The target was the sulfur carrier subunit of molybdopterin synthase from Pseudomonadota, a small protein of molybdenum cofactor biosynthesis. Its site comprised an exposed strand and the neighbouring loops and helices, and the binder was an antibody Fv. All structures, and all judgments of whether a change strengthened, weakened or preserved binding, were computed rather than measured.

The target sequence was: MLRVLFFGRIREELGCAHLSLEHDESTADLERLQQELVAANSEKWAQVLSADNIIRAVNQQVAQGNVALCDGDEVAFFPPVTGG

The starting Fv was: VH: QVQLQESGPGLVKPSQTLSLTCSFSGFSFTSSYIEVGWIRQPSGKGLEWLAYIYSRESTNYNPSLKSRLTISKDTSKNQVSLKITSVTAADTAVYFCARALFNAVDYWGQGTLVTVSS VL: DIQMTQSTSSLSASVGDRVTITCRASQRLDGDVAWYQQKPGKAVKLLIYYTSRLQSGVPSRFSGSGSGTDYTLTISSLQQEDFATYFCQQYENDIWTFGQGTKLEIK

Predicted structure:
């Protein structure tokens, strides 16, 4: 199983704080996970999750590029932090 | 169109195993976010979740009933089955098959009544 | 364990009324709450998921709100077809817990 978390503006625009889904071939890496989330939901999800400036983290570590996912991983999506 | 149909024995004697089958159509049970499971409702009472299963056979069970429950699927037949062991009168209920997306149940079967009686 | 409590078992109202049905969780939730409509002889129908998201095909007179432990379903202008039993569900911990139901009856 994977746990997915949404923070800040992403949480507000999607109206969703977190989800659980199965870890399998269709969710084997970050890019596949994002495609699965978009496929399960409305066009709003595609717009929000496809933005180039979103930050993705796996087990509390920011991911650079496409990262493989393991069963039990926690994936977080949040907007970039802009300095004050 | 998504459809779910329950099939069960109608009457089961105490101490026996209750077996239920859900036949579904109108969707592919292949996506990682679809759950198929079982909910029951005793006459005049509330709803009690029993179990659900994912397409790759990850399962989740009601903790208070877990020792008596087994959920399984048959991909080739588009079926999900539930077994409840050692039934008593407390297991008399209408049993619903349910499909959920991310645990929100978006389709329910019509339900099938199972009576546990001597 | 998370429990969901609908303290009102039955509610009387007239066509055109604004009706609010409440559900209380035994601990704080982060919005994993759904609402269902049950009528005799018909399949149970999902109305609202994730607290406030309207399911496709559900009339816009239905709405949901809430946070923390307190969640509500509102029908803004009651129609004849809305007389039914309504129940909430939490799924925060991947366990499905239902409220006891609130029966909405004609006054």
């Amino acid at each position: 199983m994977l746990r997915v978390l949404f923070f800040g503006r992403i949480r507000e625009e999607l109206g969703c704080a977190h989800l659980s889904l199965e870890h399998d071939e269709s969710t084997a890496d970050l890019e596949r996970l994002q495609q699965e989330l978009v496929a399960a939901n409305s066009e709003k999800w595609a717009q929000v999750l496809s933005a180039d400036n979103i930050i993705r983290a796996v087990n509390q570590q920011v991911a650079q590029g496409n990262v493989a996912l393991c069963d039990g991983d926690e994936v977080a999506f949040f907007p970039p932090v802009t300095g004050g | 169109q998504v459809q779910l149909q329950e099939s069960g024995p109608g009457l089961v004697k105490p101490s026996q195993t209750l077996s239920l089958t859900c036949s579904f159509s109108g969707f592919s049970f292949t996506s990682s976010y679809i759950e198929v499971g079982w909910i029951r409702q005793p006459s005049g009472k509330g709803l009690e979740w029993l179990a659900y299963i994912y397409s790759r056979e990850s399962t989740n069970y009601n903790p208070s009933l877990k020792s008596r429950l087994t959920i399984s699927k048959d991909t080739s037949k588009n079926q999900v089955s539930l077994k409840i062991t050692s039934v008593t009168a407390a297991d008399t209920a209408v049993y619903f098959c349910a499909r959920a997306l991310f645990n929100a149940v978006d389709y329910w079967g019509q339900g099938t009544l199972v009576t546990v009686s001597s | 364990d998370i429990q969901m409590t609908q303290s009102t078992s039955s509610l009387s109202a007239s066509v055109g009324d604004r009706v609010t049905i409440t559900c209380r969780a035994s601990q704080r939730l982060d919005g994993d709450v759904a609402w269902y409509q049950q009528k005799p002889g018909k399949a149970v129908k999902l109305l609202i998921y994730y607290t406030s998201r309207l399911q496709s095909g559900v009339p816009s007179r239905f709405s949901g709100s809430g946070s923390g432990t307190d969640y509500t379903l509102t029908i803004s202008s009651l129609q004849q077809e809305d007389f039914a039993t309504y129940f909430c569900q939490q799924y925060e911990n991947d366990i499905w817990t239902f409220g006891q139901g609130t029966k909405l009856e004609i006054k």

Numbering is sequential along each chain, and binder residues are designated heavy or light. Initially, the heavy chain surrounded target Glu22 and reached a hydrophobic patch around Leu19, while the light chain met target Arg3, Arg11 and His18. Each mutant was compared with the parent sequence, the best design at that point.

The predicted outcome for heavy Tyr33→Ile was essentially no difference, and the change was not retained. Isoleucine kept the contact with target Ala40 but lost that with Glu36, while heavy Arg56 gained a salt bridge to target Asp24. The aromatic ring appeared dispensable.

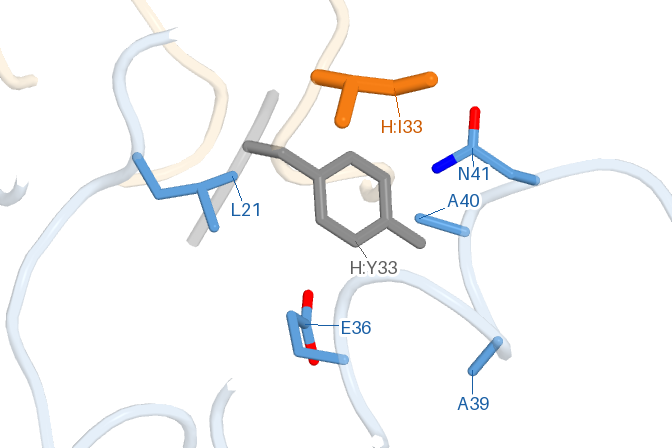
Heavy Tyr33→Ile is shown with the old side chain gray, the new one orange and target residues, including Glu36 and Ala40, blue. Throughout, dashed lines are the polar contacts of just the one model drawn; the text counts only contacts that most of the models share.

Engineered into the parent sequence, heavy Ser55→Gln and Phe102→Tyr greatly loosened predicted binding. The serine had only grazed target Glu22, whereas the phenylalanine lay against Leu19, Leu21, Leu37 and Ala40. A hydroxyl may have suited that patch poorly, but the mutant could not be placed reliably.

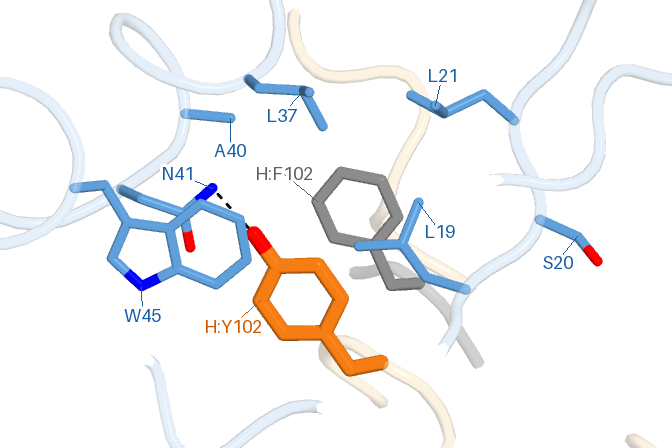
Heavy Phe102→Tyr is shown beside target Leu19, Leu21 and Leu37.

Versus the parent sequence, heavy Tyr33→Met with light Arg53→Tyr and Asp94→Trp was predicted to bind far worse. No dependable complex emerged. Tryptophan could not reproduce the aspartate's salt bridge to target Arg3, a plausible but unisolated cause.

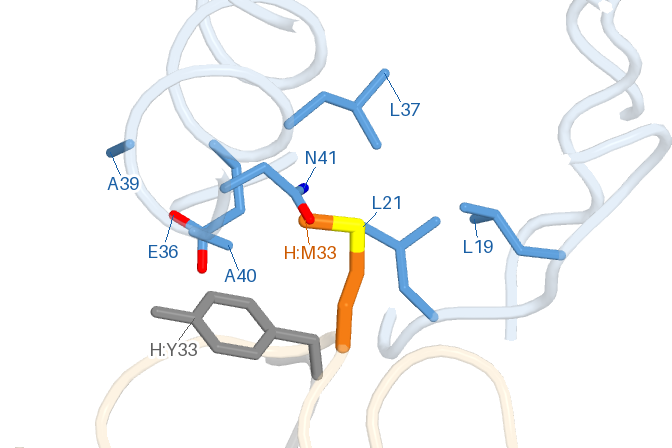
Heavy Tyr33→Met is shown near target Glu36 and Ala40.

For heavy Ser32→Met and Ser58→Asp, the computed outcome was a large loss. The serines had hydrogen-bonded to target Glu36 and Glu22. Although the new geometry was uncertain, methionine lacks a hydroxyl, and aspartate would bring like charge toward Glu22.

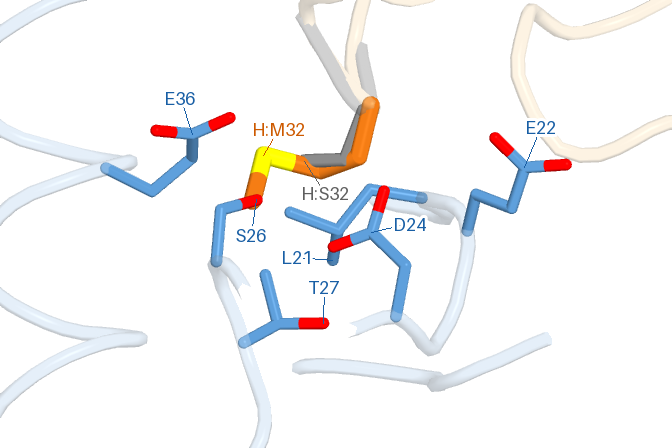
Heavy Ser32→Met is laid onto the parent pose near target Glu22 and Glu36.

Introducing heavy Phe102→Asp alone sharply weakened predicted binding and left the pose unresolved. Replacing a ring among target leucines with a carboxylate probably sacrificed hydrophobic contact and imposed a desolvation cost.

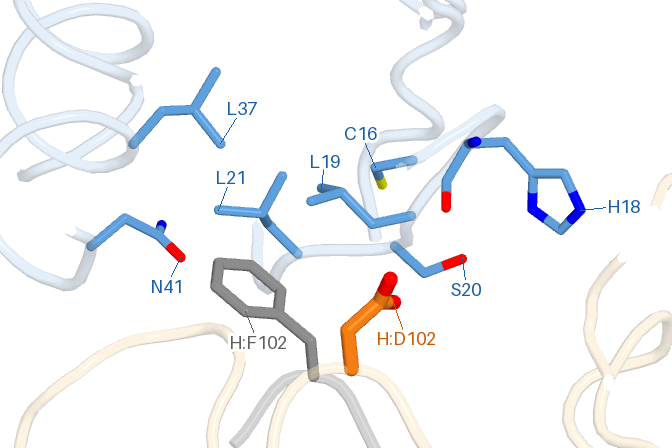
Heavy Phe102→Asp is shown with target Leu19, Leu21 and Leu37.

The mutant carrying heavy Glu57→His and Phe102→Trp was expected to bind worse than its parent. The glutamate had scarcely reached target Glu22, so the bulkier indole may have fitted the leucine patch poorly, though no trustworthy structure supported this.

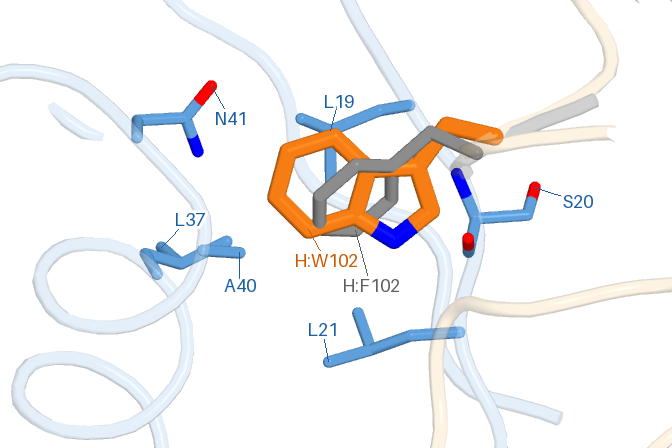
Heavy Phe102→Trp is shown with target Leu19, Leu37 and Ala40.

Heavy Tyr54→Arg and Phe102→Thr with light Tyr50→Ala gave a large predicted loss and no settled orientation. The aromatic rings had contacted, respectively, target Met1 and Glu22, the leucine patch, and Gly15 through Ala17. Their contributions could not be separated.

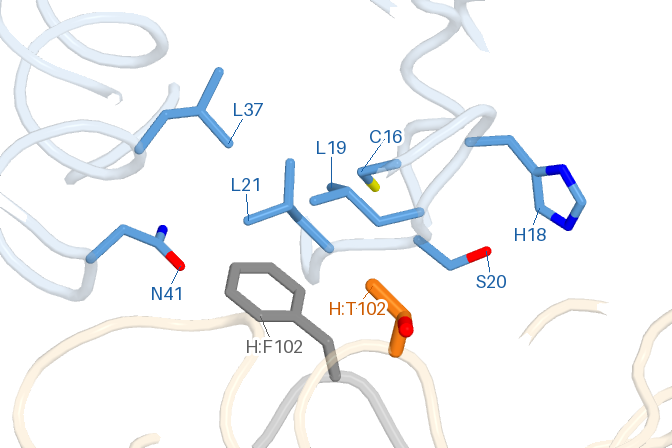
Heavy Phe102→Thr is shown near target Leu19 and Leu21.

Placed in the parent sequence, light Asp94→Arg loosened predicted binding. Aspartate had paired with target Arg3 and hydrogen-bonded to Ser20. The mutant's placement was uncertain, but charge reversal presumably turned attraction into repulsion.

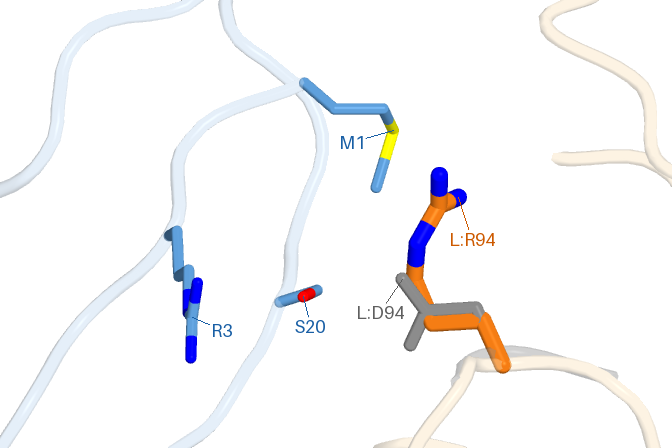
Light Asp94→Arg is shown beside target Arg3 and Ser20.

Relative to the parent sequence, heavy Tyr54→Ile was predicted to bind far worse. No reliable complex was obtained, but a shorter, branched side chain probably could not replace the broad face that tyrosine offered target Met1 and Glu22.

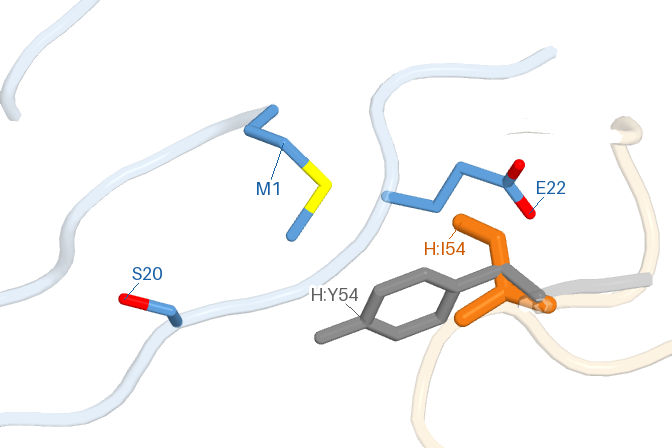
Heavy Tyr54→Ile is laid onto the parent pose beside target Met1 and Glu22.

For heavy Tyr33→Ile with light Tyr91→Asn, the predicted outcome was a large gain, and both were carried forward. Light Tyr91 had made no persistent contact, whereas asparagine hydrogen-bonded to target His18 through both backbone and side chain. Heavy Ile33 retained target Ala40, and the pose shifted, separating heavy Ser32 from target Glu22. Because the isoleucine alone had been neutral, the gain likely arose from the asparagine, by itself or in combination with it.

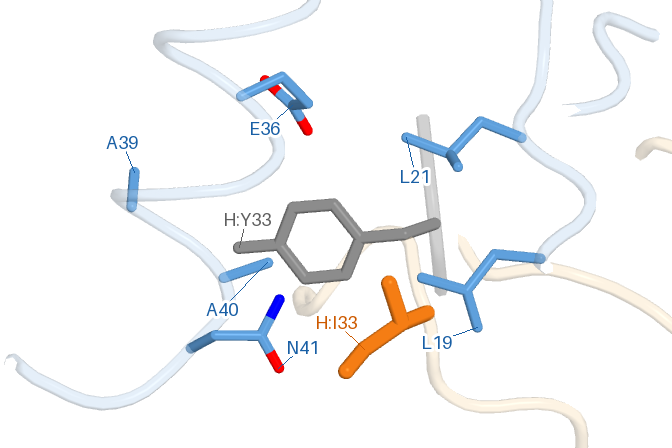
Heavy Tyr33→Ile is shown near target Leu19, Glu36 and Ala40.

Added to this new parent, heavy Glu57→Gly and Phe102→Ser with light Arg53→Asn tightened predicted binding and were retained. Glycine preserved a backbone hydrogen bond to target Glu22. The phenylalanine had already moved from the leucines to target Asn41 and Trp45, perhaps explaining why a serine without lasting contacts was tolerated. Asparagine gave up the arginine's bond to the target Glu12 backbone and merely brushed Gly15. These contacts did not explain the gain.

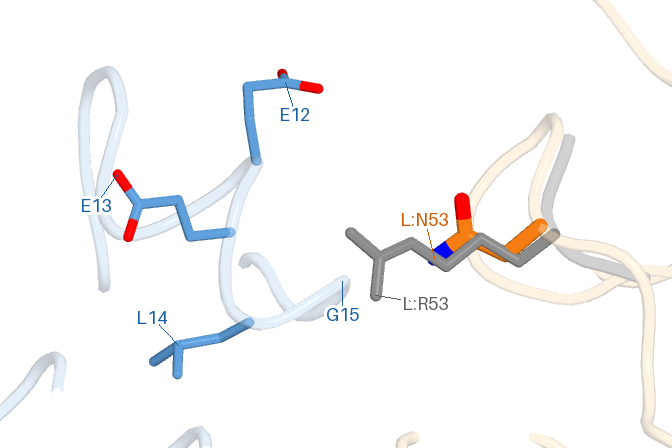
Light Arg53→Asn is shown beside target Glu12 and Gly15.

Against the updated parent, heavy Ser32→Arg with light Tyr50→Asn and Asn93→Tyr was predicted to bind far worse. Arginine formed salt bridges with target Asp24 and Glu36, and the new tyrosine met Arg3. However, light position 50 lost target Glu12 and Cys16, and heavy Asn103 released target His18, losses that may have outweighed the additions.

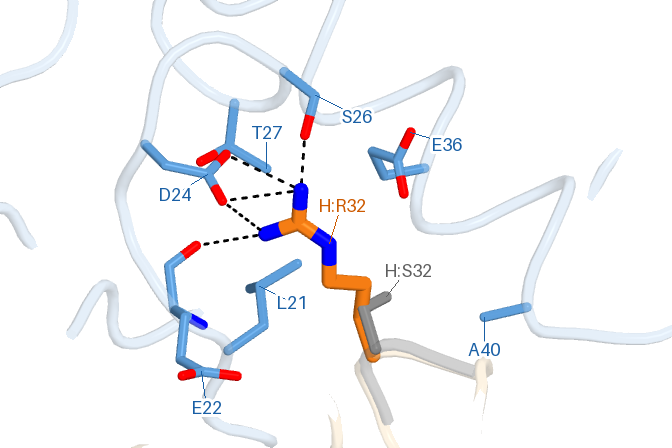
Heavy Ser32→Arg is shown with target Asp24, Ser26 and Glu36.

The computed result of heavy Ile33→Tyr with light Asn53→Gln and Asp94→Gln was a large loss. Tyrosine reached beyond target Ala40 into the leucine patch, and light Gln53 remained peripheral. Light Gln94 kept the bond to target Ser20 but lost the Arg3 salt bridge, again suggesting that the charge mattered.

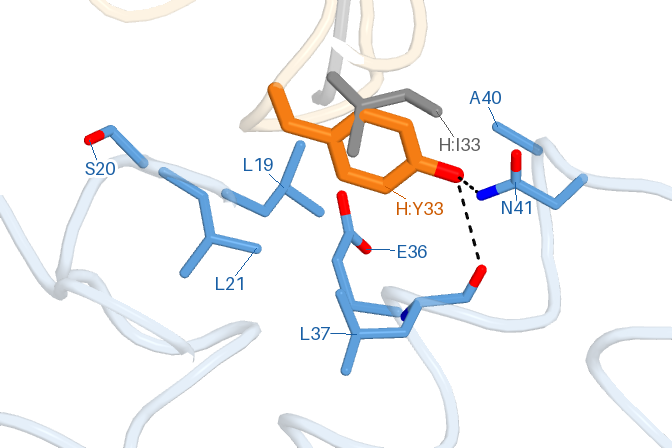
Heavy Ile33→Tyr is shown among target Leu19, Leu21, Leu37 and Asn41.

Engineered together, heavy Ala100→Gly and light Thr51→Val and Trp96→Tyr greatly weakened predicted binding. None of these positions consistently touched the target before or after. Light Asn91 nevertheless lost a hydrogen bond to target His18, suggesting an indirect effect on loop support.

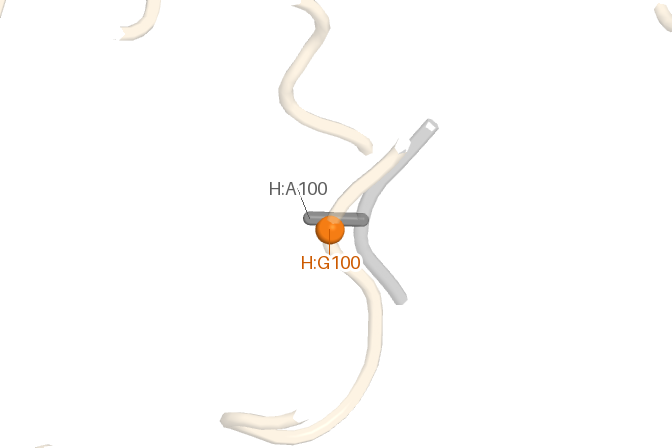
Heavy Ala100→Gly is shown with no target residue close enough to draw.

Versus the parent sequence, light Glu92→Ala was expected to bind worse. Its backbone hydrogen bond moved from target Arg3 to His18, and light Asp32 lost its bond to the target Ala17 backbone. Glutamate may have helped position the loop through attraction to Arg3.

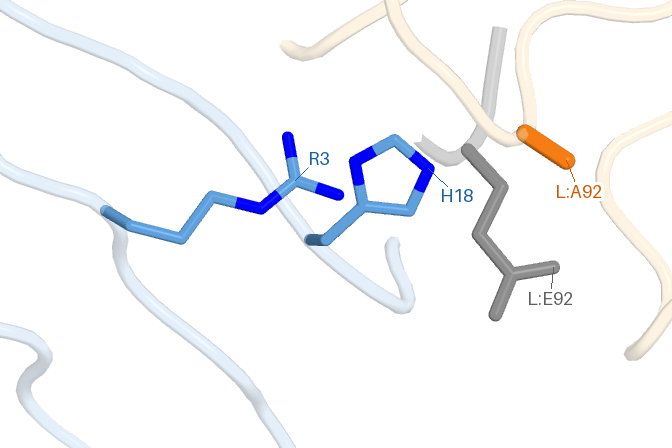
Light Glu92→Ala is shown with target Arg3 and His18.

Light Asp32→Ile and Glu92→Thr produced a large predicted loss. Isoleucine still lay against target Ala17 and His18 but could not supply the aspartate's hydrogen bonds to them. Threonine, like alanine, switched its backbone bond from target Arg3 to His18, so either change could have contributed.

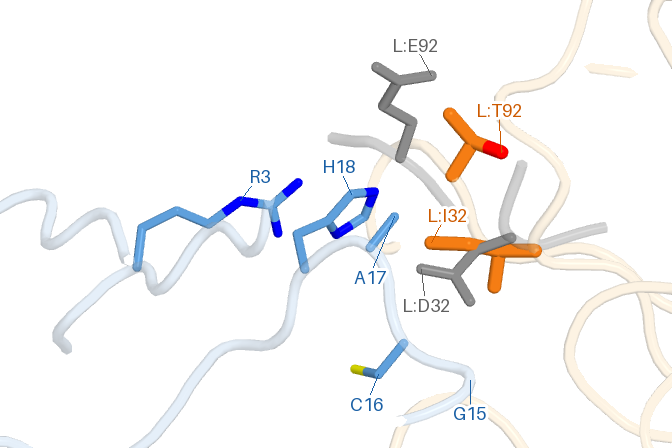
Light Asp32→Ile and Glu92→Thr are shown near target Arg3, Ala17 and His18.

Introduced into the parent sequence, light Asn53→Trp tightened predicted binding and was kept. Where asparagine had only skirted target Gly15, the indole rested against Glu13, Leu14 and Gly15, probably burying more surface at the end of that helix.

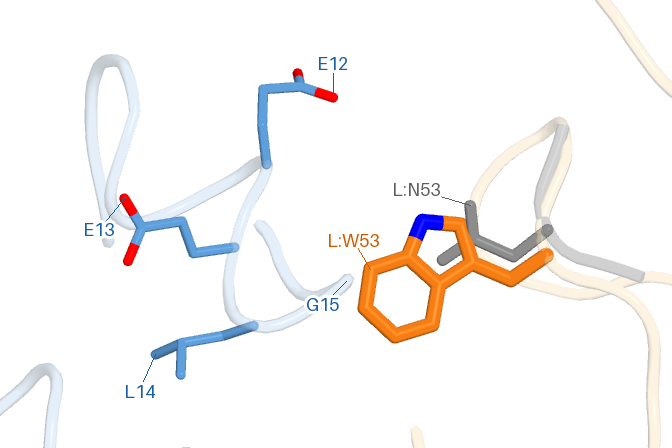
Light Asn53→Trp is shown beside target Glu13, Leu14 and Gly15.

The best design thus combined heavy Ile33, Gly57 and Ser102 with light Trp53 and Asn91. Its interface was modelled with confidence, and it was predicted to bind far better than the start.

Its sequence was: VH: QVQLQESGPGLVKPSQTLSLTCSFSGFSFTSSIIEVGWIRQPSGKGLEWLAYIYSRGSTNYNPSLKSRLTISKDTSKNQVSLKITSVTAADTAVYFCARALSNAVDYWGQGTLVTVSS VL: DIQMTQSTSSLSASVGDRVTITCRASQRLDGDVAWYQQKPGKAVKLLIYYTSWLQSGVPSRFSGSGSGTDYTLTISSLQQEDFATYFCQQNENDIWTFGQGTKLEIK

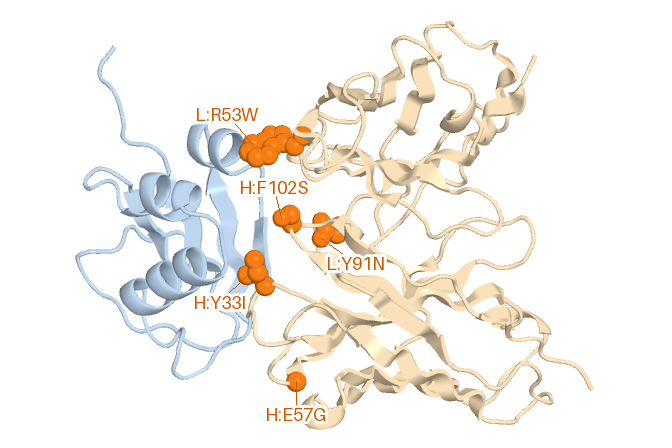
The final complex is shown with the target pale blue, the binder pale orange and side chains differing from the start as orange spheres.

Overall, the predictions favored compact polar side chains around target His18, supplied by light Asp32, light Asn91 and heavy Asn103. They favored acids at light 92 and 94 near target Arg3, while light Asp30, which was never varied, paired with target Arg11. Aromatic faces suited the flanks, with heavy Tyr54 against target Met1 and Glu22, and light Tyr50 and Trp53 along target Arg11 through Cys16. Heavy Ser32, Arg56 and Ser58 complemented the acidic cluster of target Glu22, Asp24 and Glu36. Heavy 102 depended on context, preferring phenylalanine while it faced the leucines but accepting serine after the pose shifted. The predictions argued against removing the acids near target Arg3, replacing heavy Tyr54 and, less certainly, disturbing the hydrogen bonds to target His18 or the loop residues that may support them.